The target was the HIT-like protein from Planctomycetota.

Target sequence: MANIHDDNCIFCKIIAGEIPCHKIFEDEHVLAFLDIGPIAKGHALIIPKYHASEITELPSDFSAACGRVLPKISTAIQTVTECPAFNVLQNNGALSGQAVMHVHFHIIPRYTTETGLKYNWTPGQLSSDFALELRDKIIAKLS

Starting minibinder: GDEEEFARVEARARAAIRDGDVEAIAALMREIMRLFGENPGNKDFSKRLLRLYKEAFEAQEAQ

Co-folded model of the target and the binder:
Amino acid sequence: MANIHDDNCIFCKIIAGEIPCHKIFEDEHVLAFLDIGPIAKGHALIIPKYHASEITELPSDFSAACGRVLPKISTAIQTVTECPAFNVLQNNGALSGQAVMHVHFHIIPRYTTETGLKYNWTPGQLSSDFALELRDKIIAKLS
Amino acid sequence: GDEEEFARVEARARAAIRDGDVEAIAALMREIMRLFGENPGNKDFSKRLLRLYKEAFEAQEAQ
Repeated sequence: MANIHDDNCIFCKIIAGEIPCHKIFEDEHVLAFLDIGPIAKGHALIIPKYHASEITELPSDFSAACGRVLPKISTAIQTVTECPAFNVLQNNGALSGQAVMHVHFHIIPRYTTETGLKYNWTPGQLSSDFALELRDKIIAKLS
Repeated sequence: GDEEEFARVEARARAAIRDGDVEAIAALMREIMRLFGENPGNKDFSKRLLRLYKEAFEAQEAQ
């Protein structure tokens, strides 16, 4: 049986009302609130009301519920902050930068290229033979 | 240790709350939450951190 609550998890305590938050949305599956260490004005979190460290462990009903509210919460934040752009970011594992081991989606408004979320992409190349093999192996795991 | 670290954070939080220092309160809330996340197995320390966090949160809301 998967744990749906972890007494040691900060986000579980926020869901339970044990730790206060600046709540902006809540339904049966989802809680959303402002990040207390925002990297941009309007930085918010959307979390499932199910304790899973990474999205691969999250039951599909909960991931779907997060996806359903992302557009309207993002729209509300964008309207209020007037940000011309925003990121939706969900990290899985310490190497990706995840610090709280409970699935959470960031909504991070963007106002300039010099502020807020900073990242680098260095595109590589995908050879044809490797692409075919990789694609087929991934498709096989999805069945 | 944990007792000395809590005392230091508590003294700073109490002073920030007393002075109505909004930015200091916000910074201490983040520090408390970081300490909470770093000490998941220490239930006594966690309970004391949570109580302090609630006080700081309420003080922030009163501003």

The structures and outcomes described here were predicted by a structural model and have not been verified by experiment.

## Mutant 1: M33F/G37F/L50Y

M33F/G37F/L50Y was less likely to bind than the starting design, by the model. On binder helix 2, Met33 had rested against target Ile10, Ile19 and Ile36, while Gly37 only grazed target Ile10. Leu50, on binder helix 3, had met target Ile19. The mutant could not be placed reliably, perhaps because the added rings crowded this aliphatic patch.

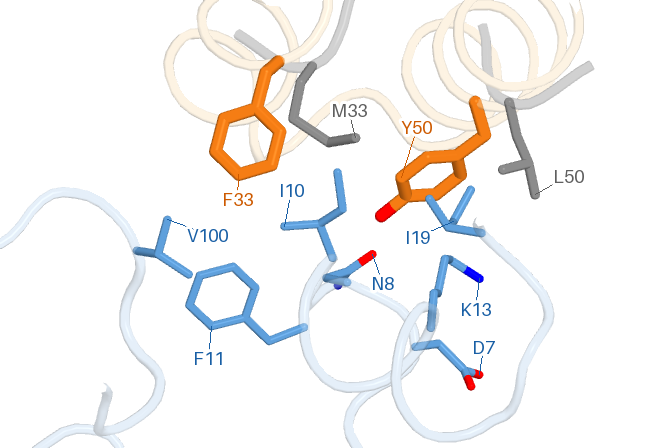
M33F and L50Y (old side chains gray, new ones orange) are shown with target Asp7, Asn8, Ile10, Phe11, Lys13, Ile19 and Val100 (blue). Throughout, dashed lines are the polar contacts of just the one model drawn; the description keeps to bonds found in a majority of the models.

## Mutant 2: M33R/L50F/Q60M

The model judged M33R/L50F/Q60M far less likely to bind. Its placement was uncertain, so no new contacts could be assigned. Arginine brought a charge to a position that had faced isoleucines, phenylalanine added bulk, and methionine removed the amide with which binder Gln60 had hydrogen-bonded to target His22. Any of these could have contributed.

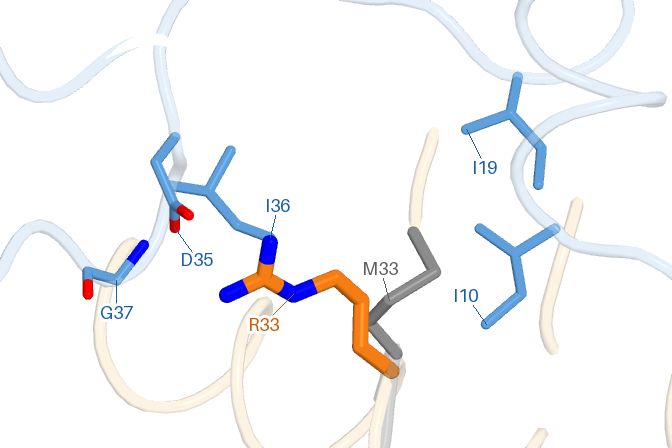
M33R is overlaid on the earlier design's pose, with target Ile10, Ile19, Asp35, Ile36 and Gly37.

## Mutant 3: F36M

F36M made binding more likely, by the model, and this mutant became the incumbent, the base for further substitutions. On binder helix 2, Phe36 had leaned on target Ile10 and Lys13, whereas Met36 reached target Ile19. The flexible, nonpolar chain probably fitted this surface better than a rigid ring. The gain came although binder Lys54 lost its hydrogen bond to the backbone of target Glu18.

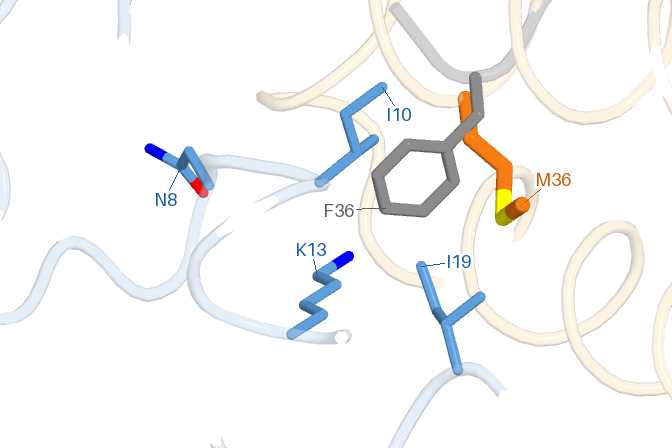
F36M is shown with target Asn8, Ile10, Lys13 and Ile19.

## Mutant 4: M33N

With M33N, predicted binding was far less likely than for the incumbent. Binder Met33 had spanned target Ile10, Ile19 and Ile36, and no dependable arrangement emerged without it. A short, polar amide was presumably a poor partner for side chains that offered no hydrogen bonds to repay its loss of water.

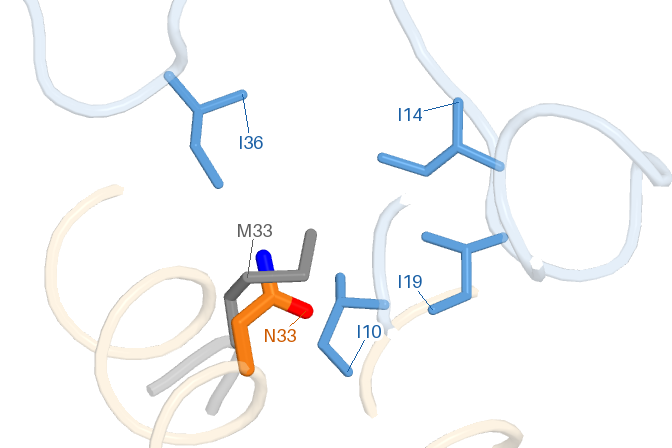
M33N appears with target Ile10, Ile14, Ile19 and Ile36.

## Mutant 5: I25M/M33F/M36Y

I25M/M33F/M36Y was far less likely to bind, according to the model. Binder Phe33 kept target Ile10 and Ile36 but traded Ile19 for Phe11 and Val100. Binder Tyr36 also left Ile19, lying against target Asn8, Cys9, Ile10 and Lys13 and hydrogen-bonding to the Asn8 backbone. Elsewhere on the binder, Leu50 gained target Lys13, Gln60 lost its bond to target His22, and position 25 still had no lasting contact. The new contacts apparently did not make up for those surrendered.

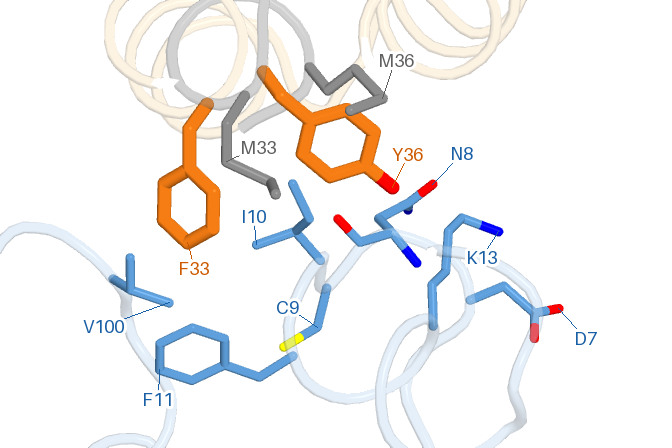
M33F and M36Y are shown with target Asp7, Asn8, Cys9, Ile10, Phe11, Lys13 and Val100.

## Mutant 6: L50F

By the model, L50F left the design far less likely to bind. Binder Leu50 had sat against target Ile19, and phenylalanine there was enough to leave the complex without a credible arrangement. The site seemed intolerant of a ring, which may also have hurt mutants 1 and 2.

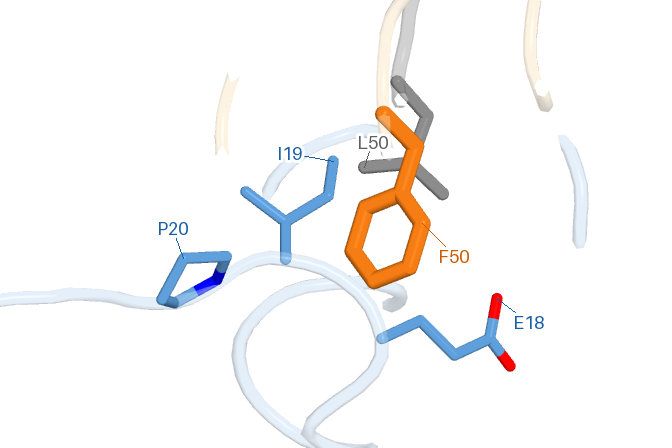
L50F is drawn with target Glu18, Ile19 and Pro20.

## Mutant 7: R14E/G37L/L50I

The model found R14E/G37L/L50I more likely to bind, and it became the incumbent, with F36M retained. Where glycine had offered almost nothing, binder Leu37 reached target Ala99 and Val100. Binder Ile50 kept target Ile19 and added Lys13, although binder Met33 lost touch with Ile19. Position 14, on binder helix 1, had no stable contact before or after. Broader nonpolar packing was a plausible cause, but no substitution was tested separately.

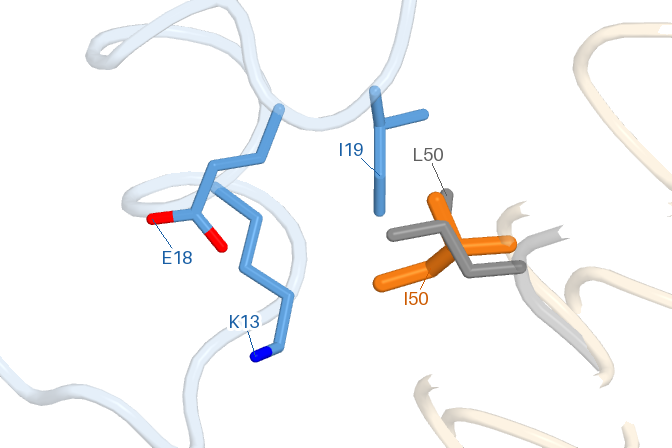
L50I is shown with target Lys13, Glu18 and Ile19.

## Mutant 8: A15R/M36Y/F45Y

Against the new incumbent, A15R/M36Y/F45Y was predicted to be less likely to bind. Binder position 36 exchanged target Ile19 for Ile10 and Lys13, the partners of the original phenylalanine. Binder positions 15 and 45 did not engage the target in either form, making the returning ring the main suspect.

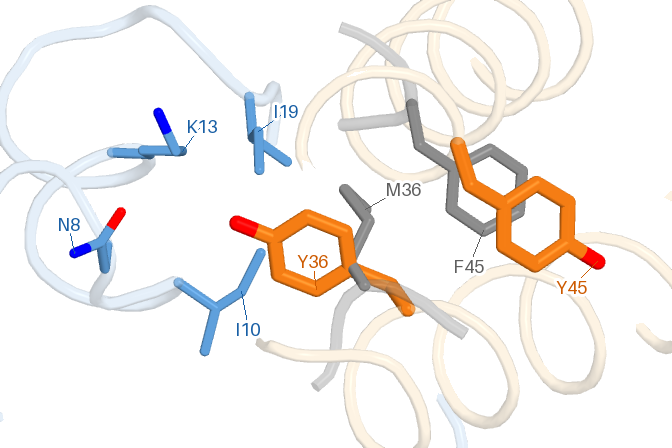
M36Y and F45Y appear with target Asn8, Ile10, Lys13 and Ile19.

## Mutant 9: P40N/I50E/F57Y

P40N/I50E/F57Y lowered the modelled likelihood of binding. In the binder's loop, Asn40 settled against target Asn8, which proline had only brushed. On binder helix 3, Tyr57 retained target Pro20, Cys21 and His22 and added a hydrogen bond to the Cys21 backbone. Binder Glu50 kept its packing partners and formed a salt bridge with target Lys13, but lay near the like charge of target Glu18. Repulsion, or the cost of holding a carboxylate beside target Ile19, may have outweighed the new bonds.

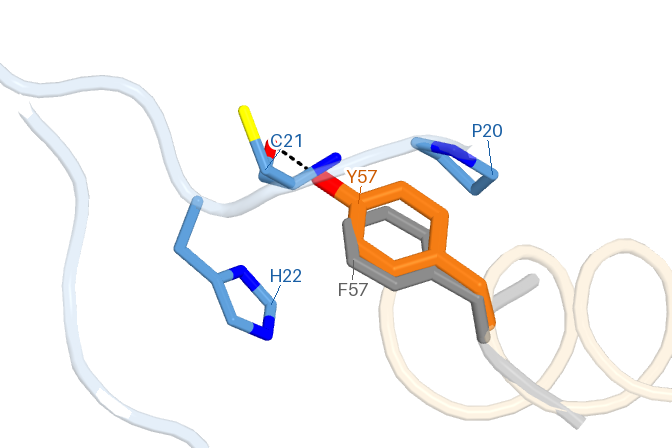
F57Y is shown with target Pro20, Cys21 and His22.

## Mutant 10: M36Y/P40Y/I50H

Binding was far less likely for M36Y/P40Y/I50H, by the model. Binder Met36 and Ile50 had both covered target Ile19. Replacing them with polar rings may have spoiled that fit, and removing proline may have loosened the binder's loop. The predicted complex was too uncertain to separate these effects.

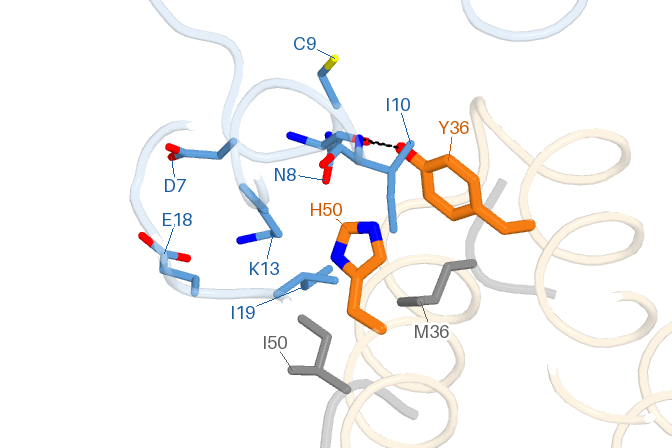
I50H and M36Y are drawn with target Asp7, Asn8, Cys9, Ile10, Lys13, Glu18 and Ile19.

## Mutant 11: R30G/I50H/F57L

The model rated R30G/I50H/F57L far less likely to bind and gave it no trustworthy placement. Arg30, on binder helix 2, had lain across target Ile36 and Gly37. Glycine removed that side chain and may have destabilized the helix. The other substitutions altered the binder's partners for target Lys13 and the stretch from Ile19 to His22, so blame could not be apportioned.

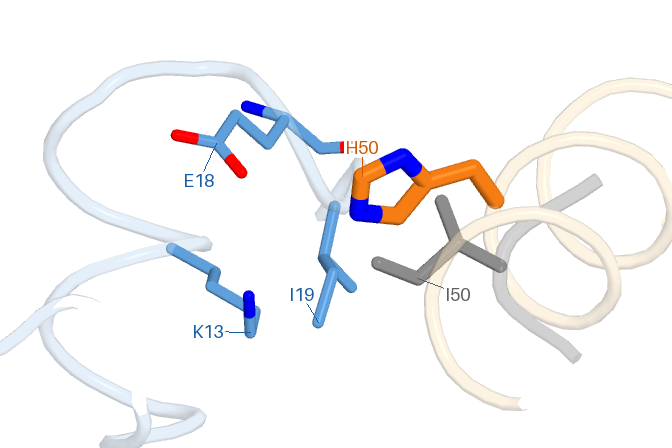
I50H is overlaid on the earlier design's pose, with target Lys13, Glu18 and Ile19.

## Mutant 12: L37M/P40I/I50W

L37M/P40I/I50W came out far less likely to bind in the model. Binder position 37 left target Ala99 and Val100 for Ile10, while binder Ile40 met target Asn8, Ile10 and Lys13. Binder Trp50 kept target Ile19 but lost Lys13, and binder Lys54 came away from target Pro20. The large indole may have displaced helix 3, although the lost leucine contacts could have mattered as much.

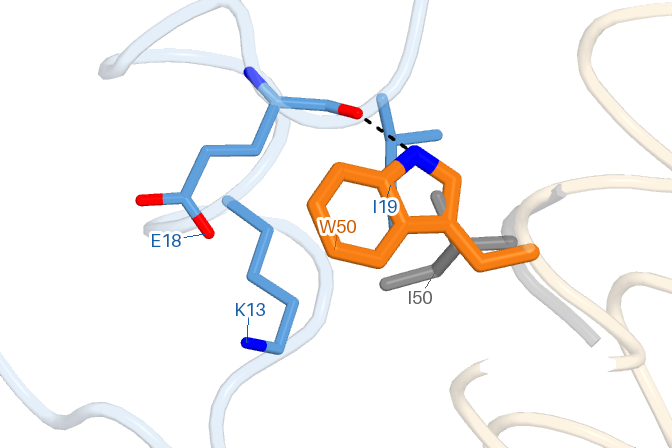
I50W appears with target Lys13, Glu18 and Ile19.

## Mutant 13: F57M

F57M was less likely to bind than the incumbent, by the model. Binder Met57 touched the same target residues as phenylalanine, namely Pro20, Cys21 and His22, but binder Ile50 lost target Lys13. A flat ring probably seated itself against proline and histidine more firmly than a flexible chain could.

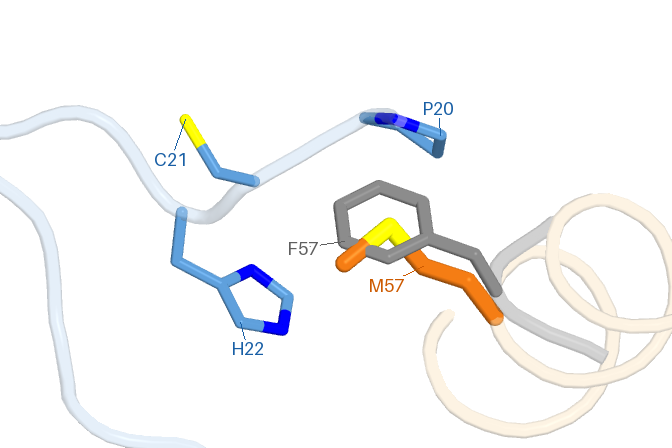
F57M is shown with target Pro20, Cys21 and His22.

## Mutant 14: M36Y

On its own, M36Y reduced the predicted likelihood of binding. Binder Tyr36 contacted target Ile10 in place of Ile19. This supported the reading of mutants 3 and 8: wherever its contacts could be assigned, a ring at position 36 missed the isoleucine that methionine reached.

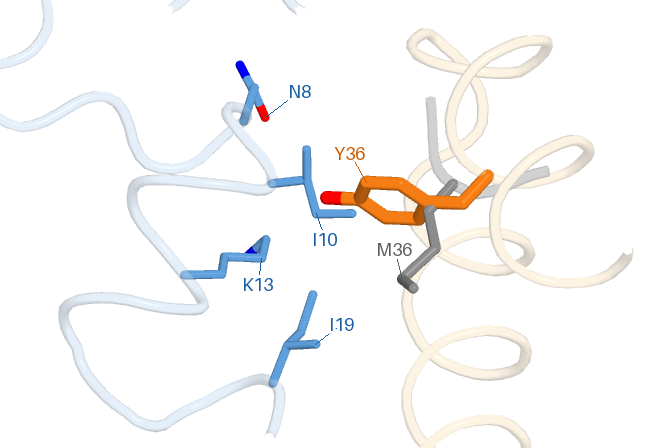
M36Y is drawn with target Asn8, Ile10, Lys13 and Ile19.

## Mutant 15: F45Y

The model considered F45Y about as likely to bind as the incumbent, which was kept. Neither residue at this position on binder helix 3 made lasting contact with the target. The added hydroxyl thus seemed an unlikely source of the decline in mutant 8.

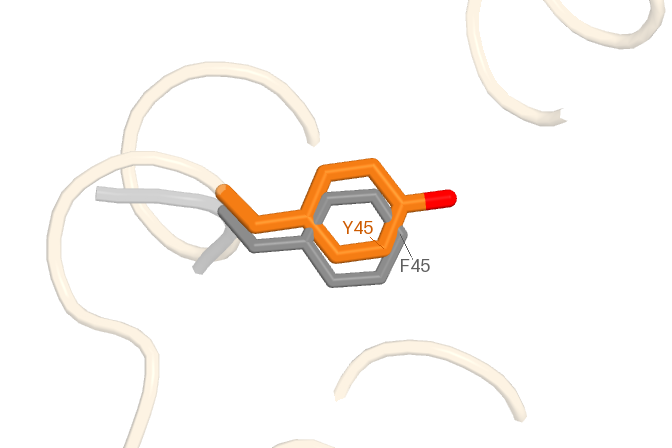
F45Y is shown with no target residue close enough to be drawn.

## Mutant 16: K43Q/I50T/F57L

K43Q/I50T/F57L made binding far less likely, by the model. On binder helix 3, Gln43 hydrogen-bonded to target Asn8, where lysine had only skimmed Asp7 and Asn8. However, binder Thr50 lost target Lys13 while keeping Ile19, and binder Leu57 lost target Cys21. The smaller side chains presumably gave up more packing than the hydrogen bond repaid.

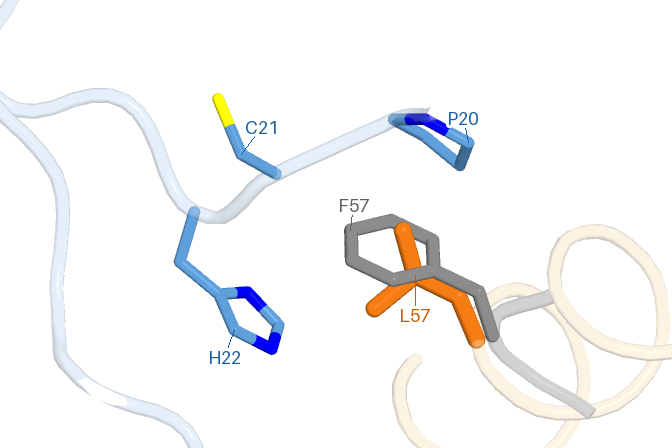
F57L appears with target Pro20, Cys21 and His22.

## The resulting design

The best design overall was mutant 7, which carried R14E/F36M/G37L/L50I relative to the start. By the model, it was far more likely to bind than the starting design, and its interface was predicted with confidence.

Final sequence: GDEEEFARVEARAEAAIRDGDVEAIAALMREIMRLMLENPGNKDFSKRLIRLYKEAFEAQEAQ

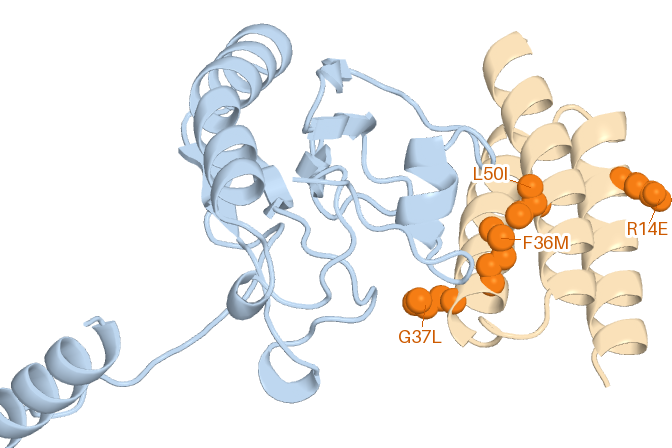
The whole final complex is shown with the target pale blue, the binder pale orange and the side chains that differ from the start as orange spheres.

The predictions favored aliphatic side chains over the target's isoleucines. Binder Met33 covered target Ile10 and Ile36, Met36 reached target Ile19, and Ile50 met target Ile19 and Lys13. Binder Leu37 extended this surface to target Ala99 and Val100, although it and Ile50 were favored only as part of a combination.

Binder rings were accommodated near target Pro20. Phe57 lay along target Pro20, Cys21 and His22 and outperformed methionine, while Tyr53, never varied, covered target Ile19, Pro20 and Ile36. Long polar binder side chains completed the interface: Arg30 against target Ile36 and Gly37, Lys54 against target Pro20, and Gln60 and Glu61 hydrogen-bonded to target His22.

The clearest things to avoid in the binder, by these predictions, were a short polar residue at 33 and aromatic rings at 36 or 50. Arginine or phenylalanine at 33, polar or charged residues at 50 and leucine at 57 also fared poorly, though only combinations tested them. Added hydrogen bonds or a salt bridge did not rescue any mutant that also replaced these nonpolar side chains.